The target is an Hpt domain-containing protein from Litoreibacter.

Target sequence: MSDIIKLKFVERVILDPDRLVELCVSLGDAGAEELISLTMEELSCGLGRVEEAYTAQNWSIMSAEARQLSNAADHIGMQTFVTVVADVVTCVEQQDFIALSATLERLRRIADKSLNAMWDMQDIPG

Starting minibinder sequence: NYQAELDAQDPSLRRALERRQAKLAAMSPEERERELERLRRRWERKIDALLDRFGVVNLDDYRRR

A model of the two together, with the target as the first chain:
């Protein structure tokens, strides 16, 4: 890690390589790539369902969908994604809608960065 | 759980799991450990390559700070 990692106020994304290693051990390289791709698809679709629930003010559905996102993201090691989703769930459960709006914006940014990073990582020769 | 649901719904994953389980059963504990370390180094290299582009950090490096 570079000493200039003050990150210039850029949000960082934390990935856990141990989860990715576990997938490759259990499924092989091709199987792990398939599972990662399916999981990224589920994350994309699940984010849409969270947004729909937010717009409809269906808080119990929003919380349930967010918890499903957390399970999927954790499985492929997207640690920052999991953390931000947990904050969304907390905001929903506490009915803190100002914090919810801000935290949902953060989720959108972290999700975009995490998914793009995961897609690009599959192209790196290994 | 999430993994079991995907495995049940995706024949390609189920077949990959079955083939891999057979291969793992043939490995000694020493062979398995070498495979684990090889995969860890590979994924760490991939994550390090994304640091400057996406701000991606290896969890182990984050915790050491």
């Amino acid at each position: 890690m570079s000493d200039i990692i003050k990150l210039k106020f850029v949000e960082r994304v934390i990935l856990d390589p141990d989860r990715l290693v576990e997938l490759c051990v259990s499924l092989g390289d091709a199987g792990a790539e398939e599972l990662i791709s399916l999981t990224m698809e589920e994350l994309s679709c699940g984010l849409g369902r969270v947004e729909e629930a937010y717009t409809a003010q269906n808080w119990s559905i929003m919380s349930a969908e967010a918890r499903q996102l957390s399970n999927a993201a954790d499985h492929i090691g997207m640690q920052t994604f999991v953390t931000v989703v947990a904050d969304v769930v907390t905001c929903v459960e506490q009915q803190d809608f100002i914090a919810l709006s801000a935290t949902l914006e953060r989720l959108r940014r972290i999700a975009d960065k995490s998914l793009n990073a995961m897609w690009d990582m599959q192209d790196i020769p290994g | 759980n999430y993994q079991a649901e995907l495995d049940a719904q995706d024949p390609s994953l189920r077949r990959a799991l079955e083939r891999r389980q057979a291969k793992l059963a043939a490995m000694s504990p020493e062979e398995r450990e070498r495979e684990l370390e090889r995969l860890r180094r590979r994924w760490e290299r991939k994550i390090d390559a994304l640091l400057d582009r996406f701000g991606v950090v290896n969890l182990d490096d984050y915790r050491r700070r």

All structures and binding outcomes described here are computed rather than measured.

## Step 1: R20I

R20I is predicted to be harmful. In the binder's second helix, Arg20 lies along target residues Val25 to Gly28 and hydrogen bonds to the backbone of Cys24 and Val25. With isoleucine, the binder cannot be placed reliably, perhaps because this branched, nonpolar side chain cannot donate those bonds. The starting design remains the parent sequence.

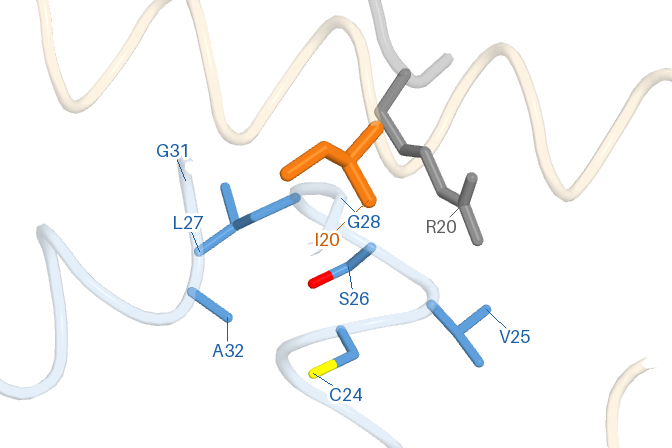
R20I overlaid on the parent pose near target Cys24 to Gly28, with the old side chain gray, the new one orange and target residues blue. Each close-up shows one of several predicted models, with close polar atoms joined by dashes; a bond that most other predictions lack is treated as absent in the text.

## Step 2: R45A, G55Y and L59A

Together, R45A, G55Y and L59A leave computed binding about level and are not kept. Binder Arg45 only grazes the target to begin with. Loop position 55 trades a backbone hydrogen bond with target Val13 for contact with Val10, while position 59 loses its hold on target Ile14, Leu15 and Asp16. Gains and losses may offset each other.

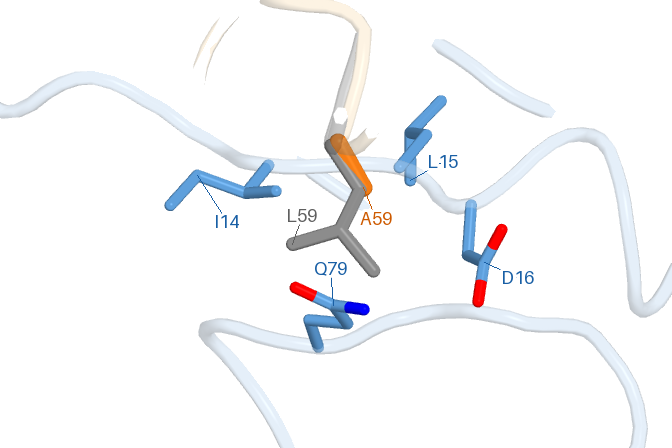
L59A beside target Ile14, Leu15, Asp16 and Gln79.

## Step 3: R20Q

With R20Q, predicted affinity rises, and the edit enters the parent sequence. Binder Gln20 still lies against target Val25 to Gly28 and bonds to the Val25 backbone, though not to Cys24. A neutral amide may suit this backbone site because it costs less to bury than a charge, but the contacts alone do not explain the gain.

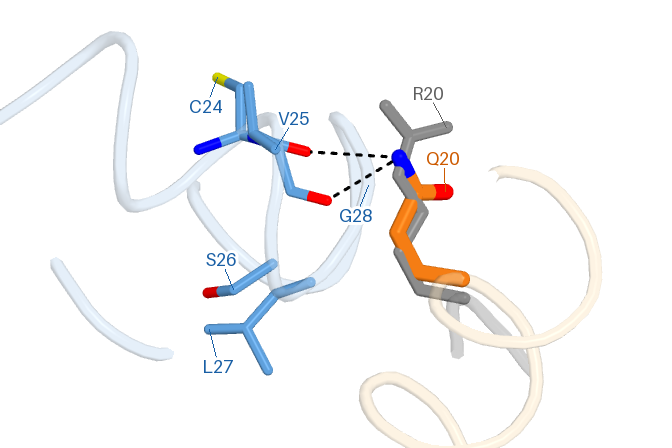
R20Q against target Cys24 to Gly28.

## Step 4: Q3V

Q3V is predicted to be harmless but brings no gain, and the parent sequence stands. In the binder's first helix, Gln3 touches target Leu35 and hydrogen bonds to His75, whereas valine finds no lasting partner. Some backbone pairing with target Val13 and Leu15 also disappears, so the contacts leave this tolerance unexplained.

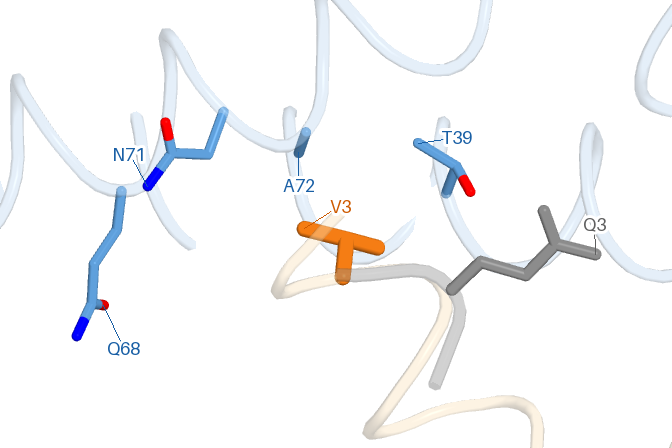
Q3V, with the old binder overlaid on the new pose, near target Thr39, Gln68, Asn71 and Ala72.

## Step 5: Y2T, K46A and G55I

Predicted binding is little changed by Y2T, K46A and G55I, which are set aside. Binder position 2 gives up target Thr39, Ala72 and His75, position 46 keeps Met121 but loses Ile124, and position 55 exchanges its Val13 bond for contact with Val10. The binder shifts, and new contacts may compensate: its Asp7 reaches target Leu35 and His75, and its Arg38 pairs with target Asp29.

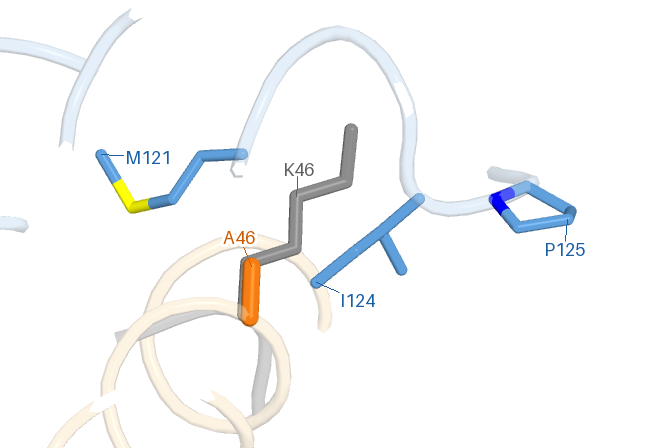
K46A near target Met121, Ile124 and Pro125.

## Step 6: L59P

L59P leaves predicted affinity about the same and is not adopted. Proline, in the binder's fourth helix, has no amide hydrogen, and the backbone bond to target Leu15 is lost. Its ring still meets target Ile14 and Asp16 and adds Pro17, which may make up the difference.

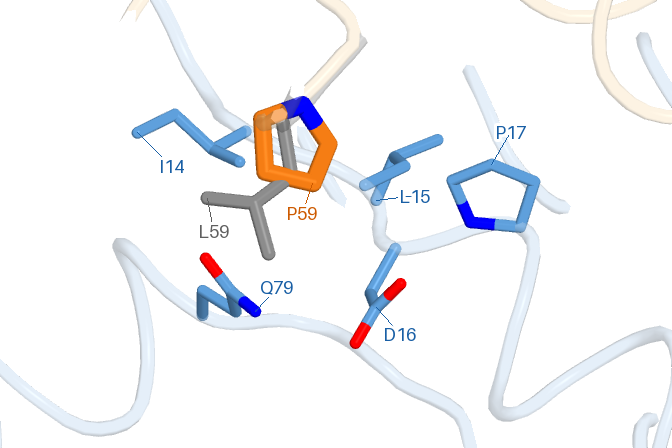
L59P alongside target Ile14 to Pro17.

## Step 7: Q20V

Computed binding goes down sharply with Q20V, so the parent sequence keeps Gln20. Valine cannot reproduce glutamine's hydrogen bond to the target's Val25 backbone, and no dependable model of the complex emerges. As with isoleucine, the result suggests that this position needs a flexible hydrogen bond donor and tolerates β-branching poorly.

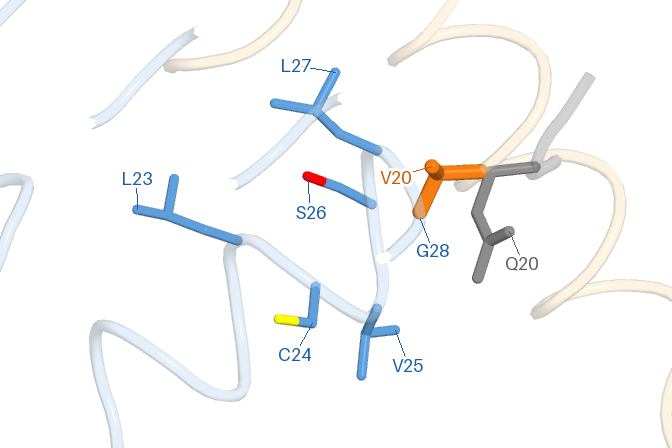
Q20V superimposed on the parent pose near target Leu23 to Gly28.

## Step 8: Q3F

Q3F is predicted to be harmless, with no advantage, and is not retained. Binder Phe3 loses the hydrogen bond to target His75 but keeps Leu35 and reaches Leu23 and Ser26. Since glutamine, valine and phenylalanine fare alike, this position appears permissive.

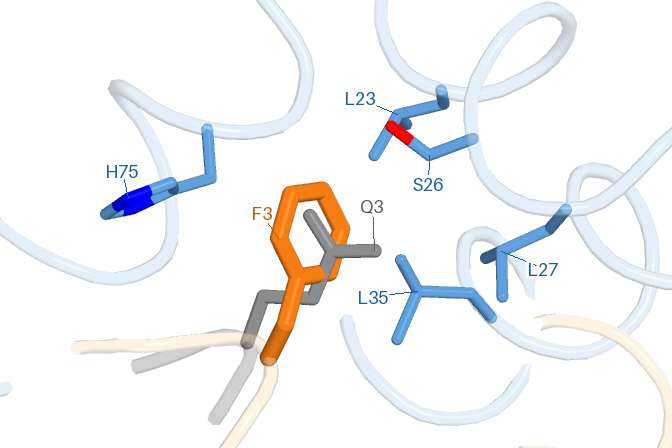
Q3F among target Leu23, Ser26, Leu35 and His75.

## Step 9: Y2W, L13V and Q20V

With Y2W, L13V and Q20V, predicted binding is much weaker, and the edits are dropped. In the parent sequence, Tyr2 bonds to target Thr39, Leu13 rests on target Glu34 and Leu35, and Gln20 bonds to target Val25. The variant's placement is too uncertain to assign contacts. Q20V alone produces a large fall, so the other edits cannot be judged.

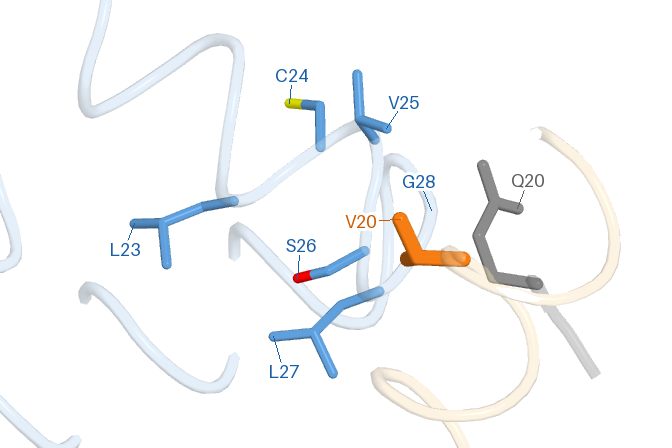
Q20V from the combined variant, overlaid on the parent pose near target Leu23 to Gly28.

## Step 10: D7V

D7V is predicted to be helpful and is carried forward. Asp7, in the binder's first helix, has no stable target contact, and valine only brushes target Leu27. So little contact hardly accounts for the gain, although removing a charge beside a nonpolar surface may contribute.

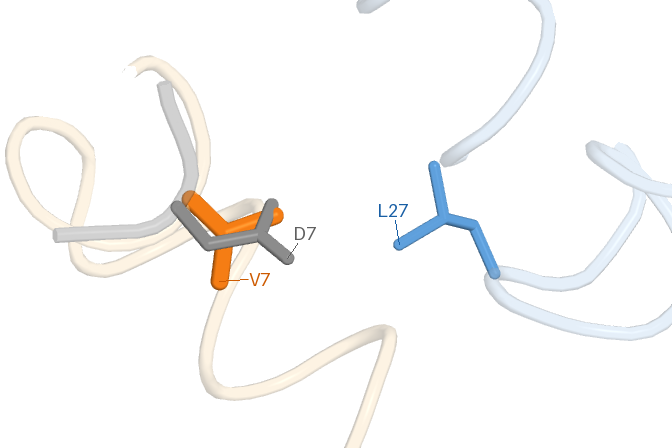
D7V near target Leu27.

## Step 11: L24I and L50Y

Computed binding holds steady with L24I and L50Y, and neither is kept. Binder position 24 still touches target Val25. In the third helix, Tyr50 keeps target Met121 but exchanges Ala117 and Ile124 for Asp120. Binder Trp43 and Phe54 lose contacts with this same patch, suggesting that the ring crowds its neighbours.

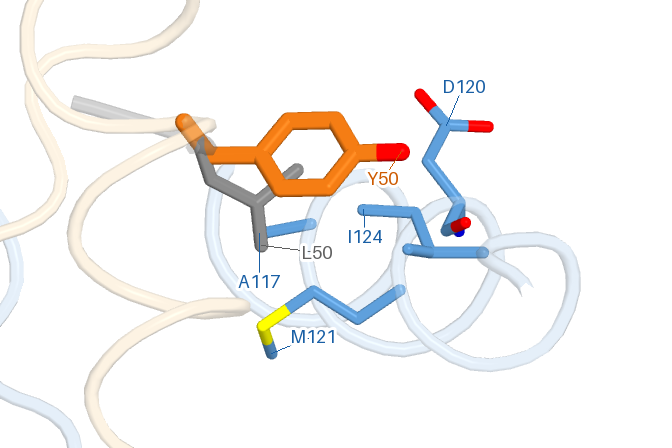
L50Y facing target Ala117, Asp120, Met121 and Ile124.

## Step 12: F54W

F54W makes predicted binding stronger and joins the parent sequence. In the loop after the binder's third helix, either ring covers target Asn116, Ala117 and Asp120. A backbone hydrogen bond to target Lys113 is lost, but tryptophan gains one to Asp120. An aromatic side chain that also carries a donor plausibly suits this partly acidic surface.

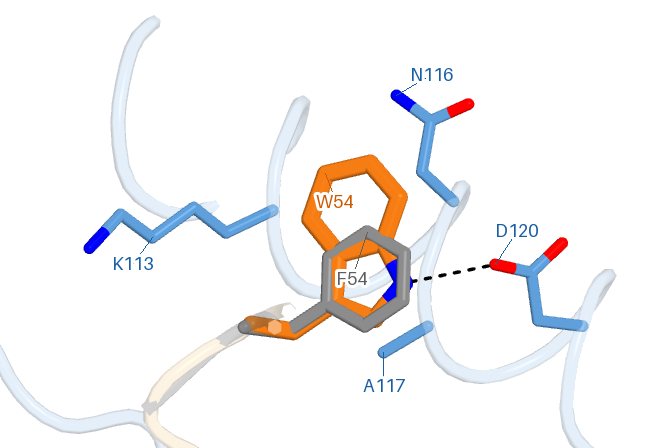
F54W beside target Lys113, Asn116, Ala117 and Asp120.

## Step 13: L17Q and L50M

Predicted affinity rises with L17Q and L50M, and both are carried forward. Binder Gln17 preserves the contact with target Leu27, while binder Gln3 and Gln21 gain hydrogen bonds to target Ser26. The flexible Met50 stays on target Ala117 and Met121 and trades Ile124 for Asp120. Either edit, or both, could be responsible.

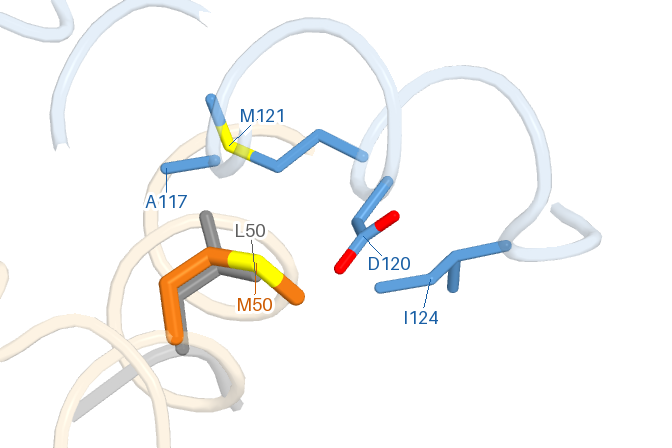
L50M facing target Ala117, Asp120, Met121 and Ile124.

## Step 14: W54Y

W54Y leaves predicted binding essentially unchanged, and the parent sequence retains Trp54. Tyrosine likewise lies against target Lys113, Asn116 and Ala117 and hydrogen bonds to Asp120, against which it also packs. Its hydroxyl apparently substitutes for the indole donor.

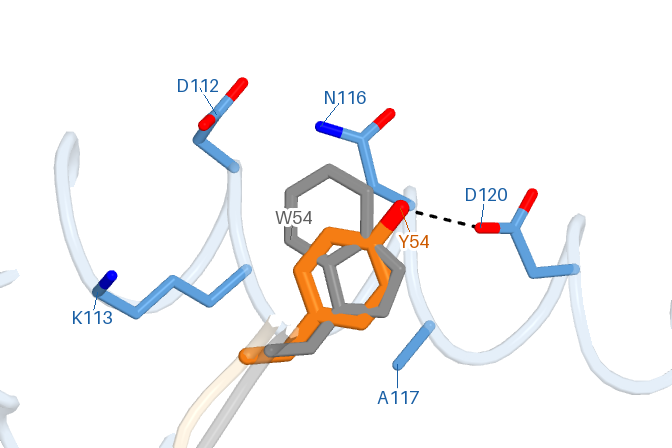
W54Y beside target Lys113, Asn116, Ala117 and Asp120.

## Step 15: V7M

V7M is predicted to be harmless but no better, so binder Val7 stays. The longer methionine makes fuller contact with target Leu27, while binder Gln17 bonds to target Ser26 and binder Arg38 to target Asp29. The level outcome fits the idea that losing aspartate matters more here than adding packing.

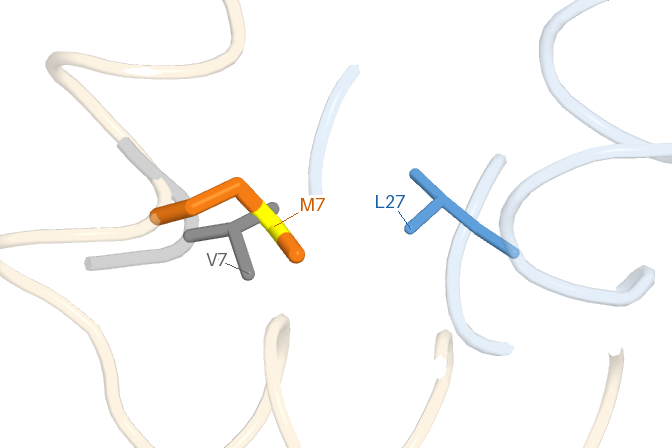
V7M next to target Leu27.

## Step 16: D10Y, R40Y and W54Y

Computed binding goes up with D10Y, R40Y and W54Y, and all are kept. In the binder's first loop, Tyr10 removes a negative charge near target Glu34 and meets Leu38. In its third helix, Tyr40 replaces a salt bridge to target Asp18 with nonpolar contact on Pro17 and Val21. Binder Tyr54 maintains the bond to target Asp120. Because W54Y alone is neutral, the gain probably involves position 10, position 40 or both.

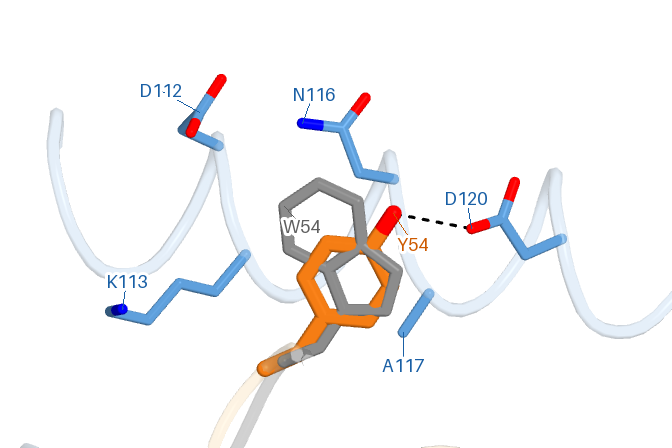
W54Y in the combined variant, near target Lys113, Asn116, Ala117 and Asp120.

## What the target asks of a binder

The design from step 16 is the best overall, with far stronger predicted binding than the start. It carries D7V, D10Y, L17Q, R20Q, R40Y, L50M and F54Y.

Final sequence: NYQAELVAQYPSLRRAQERQQAKLAAMSPEERERELERLYRRWERKIDAMLDRYGVVNLDDYRRR

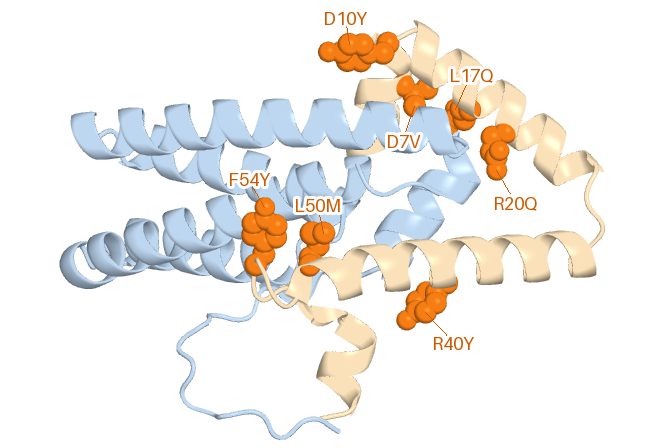
The final complex, with the target pale blue, the binder pale orange and side chains that differ from the start as orange spheres.

The predictions most clearly favor glutamine at binder position 20, donating to the target backbone around Val25. They also favor an aromatic donor, tryptophan or tyrosine, at position 54 opposite target Asp120, and a nonpolar residue over aspartate at position 7. Binder Tyr10, Gln17, Tyr40 and Met50 are favored too, though only as parts of combined edits.

The modelled interface also rests on binder positions that are never varied. Leu39, Trp43 and Ile47 cover a hydrophobic target surface that includes Leu15, Pro17, Leu20 and Val21. Binder Val57 pairs with the target strand at Val13 and Leu15, and binder Arg42 and Arg53 form salt bridges with target Asp29 and Asp120.

The main feature to avoid is a β-branched, nonpolar side chain at position 20. Positions 3 and 59 appear tolerant, and extra bulk alone, such as phenylalanine at 3 or methionine at 7, brings no predicted benefit.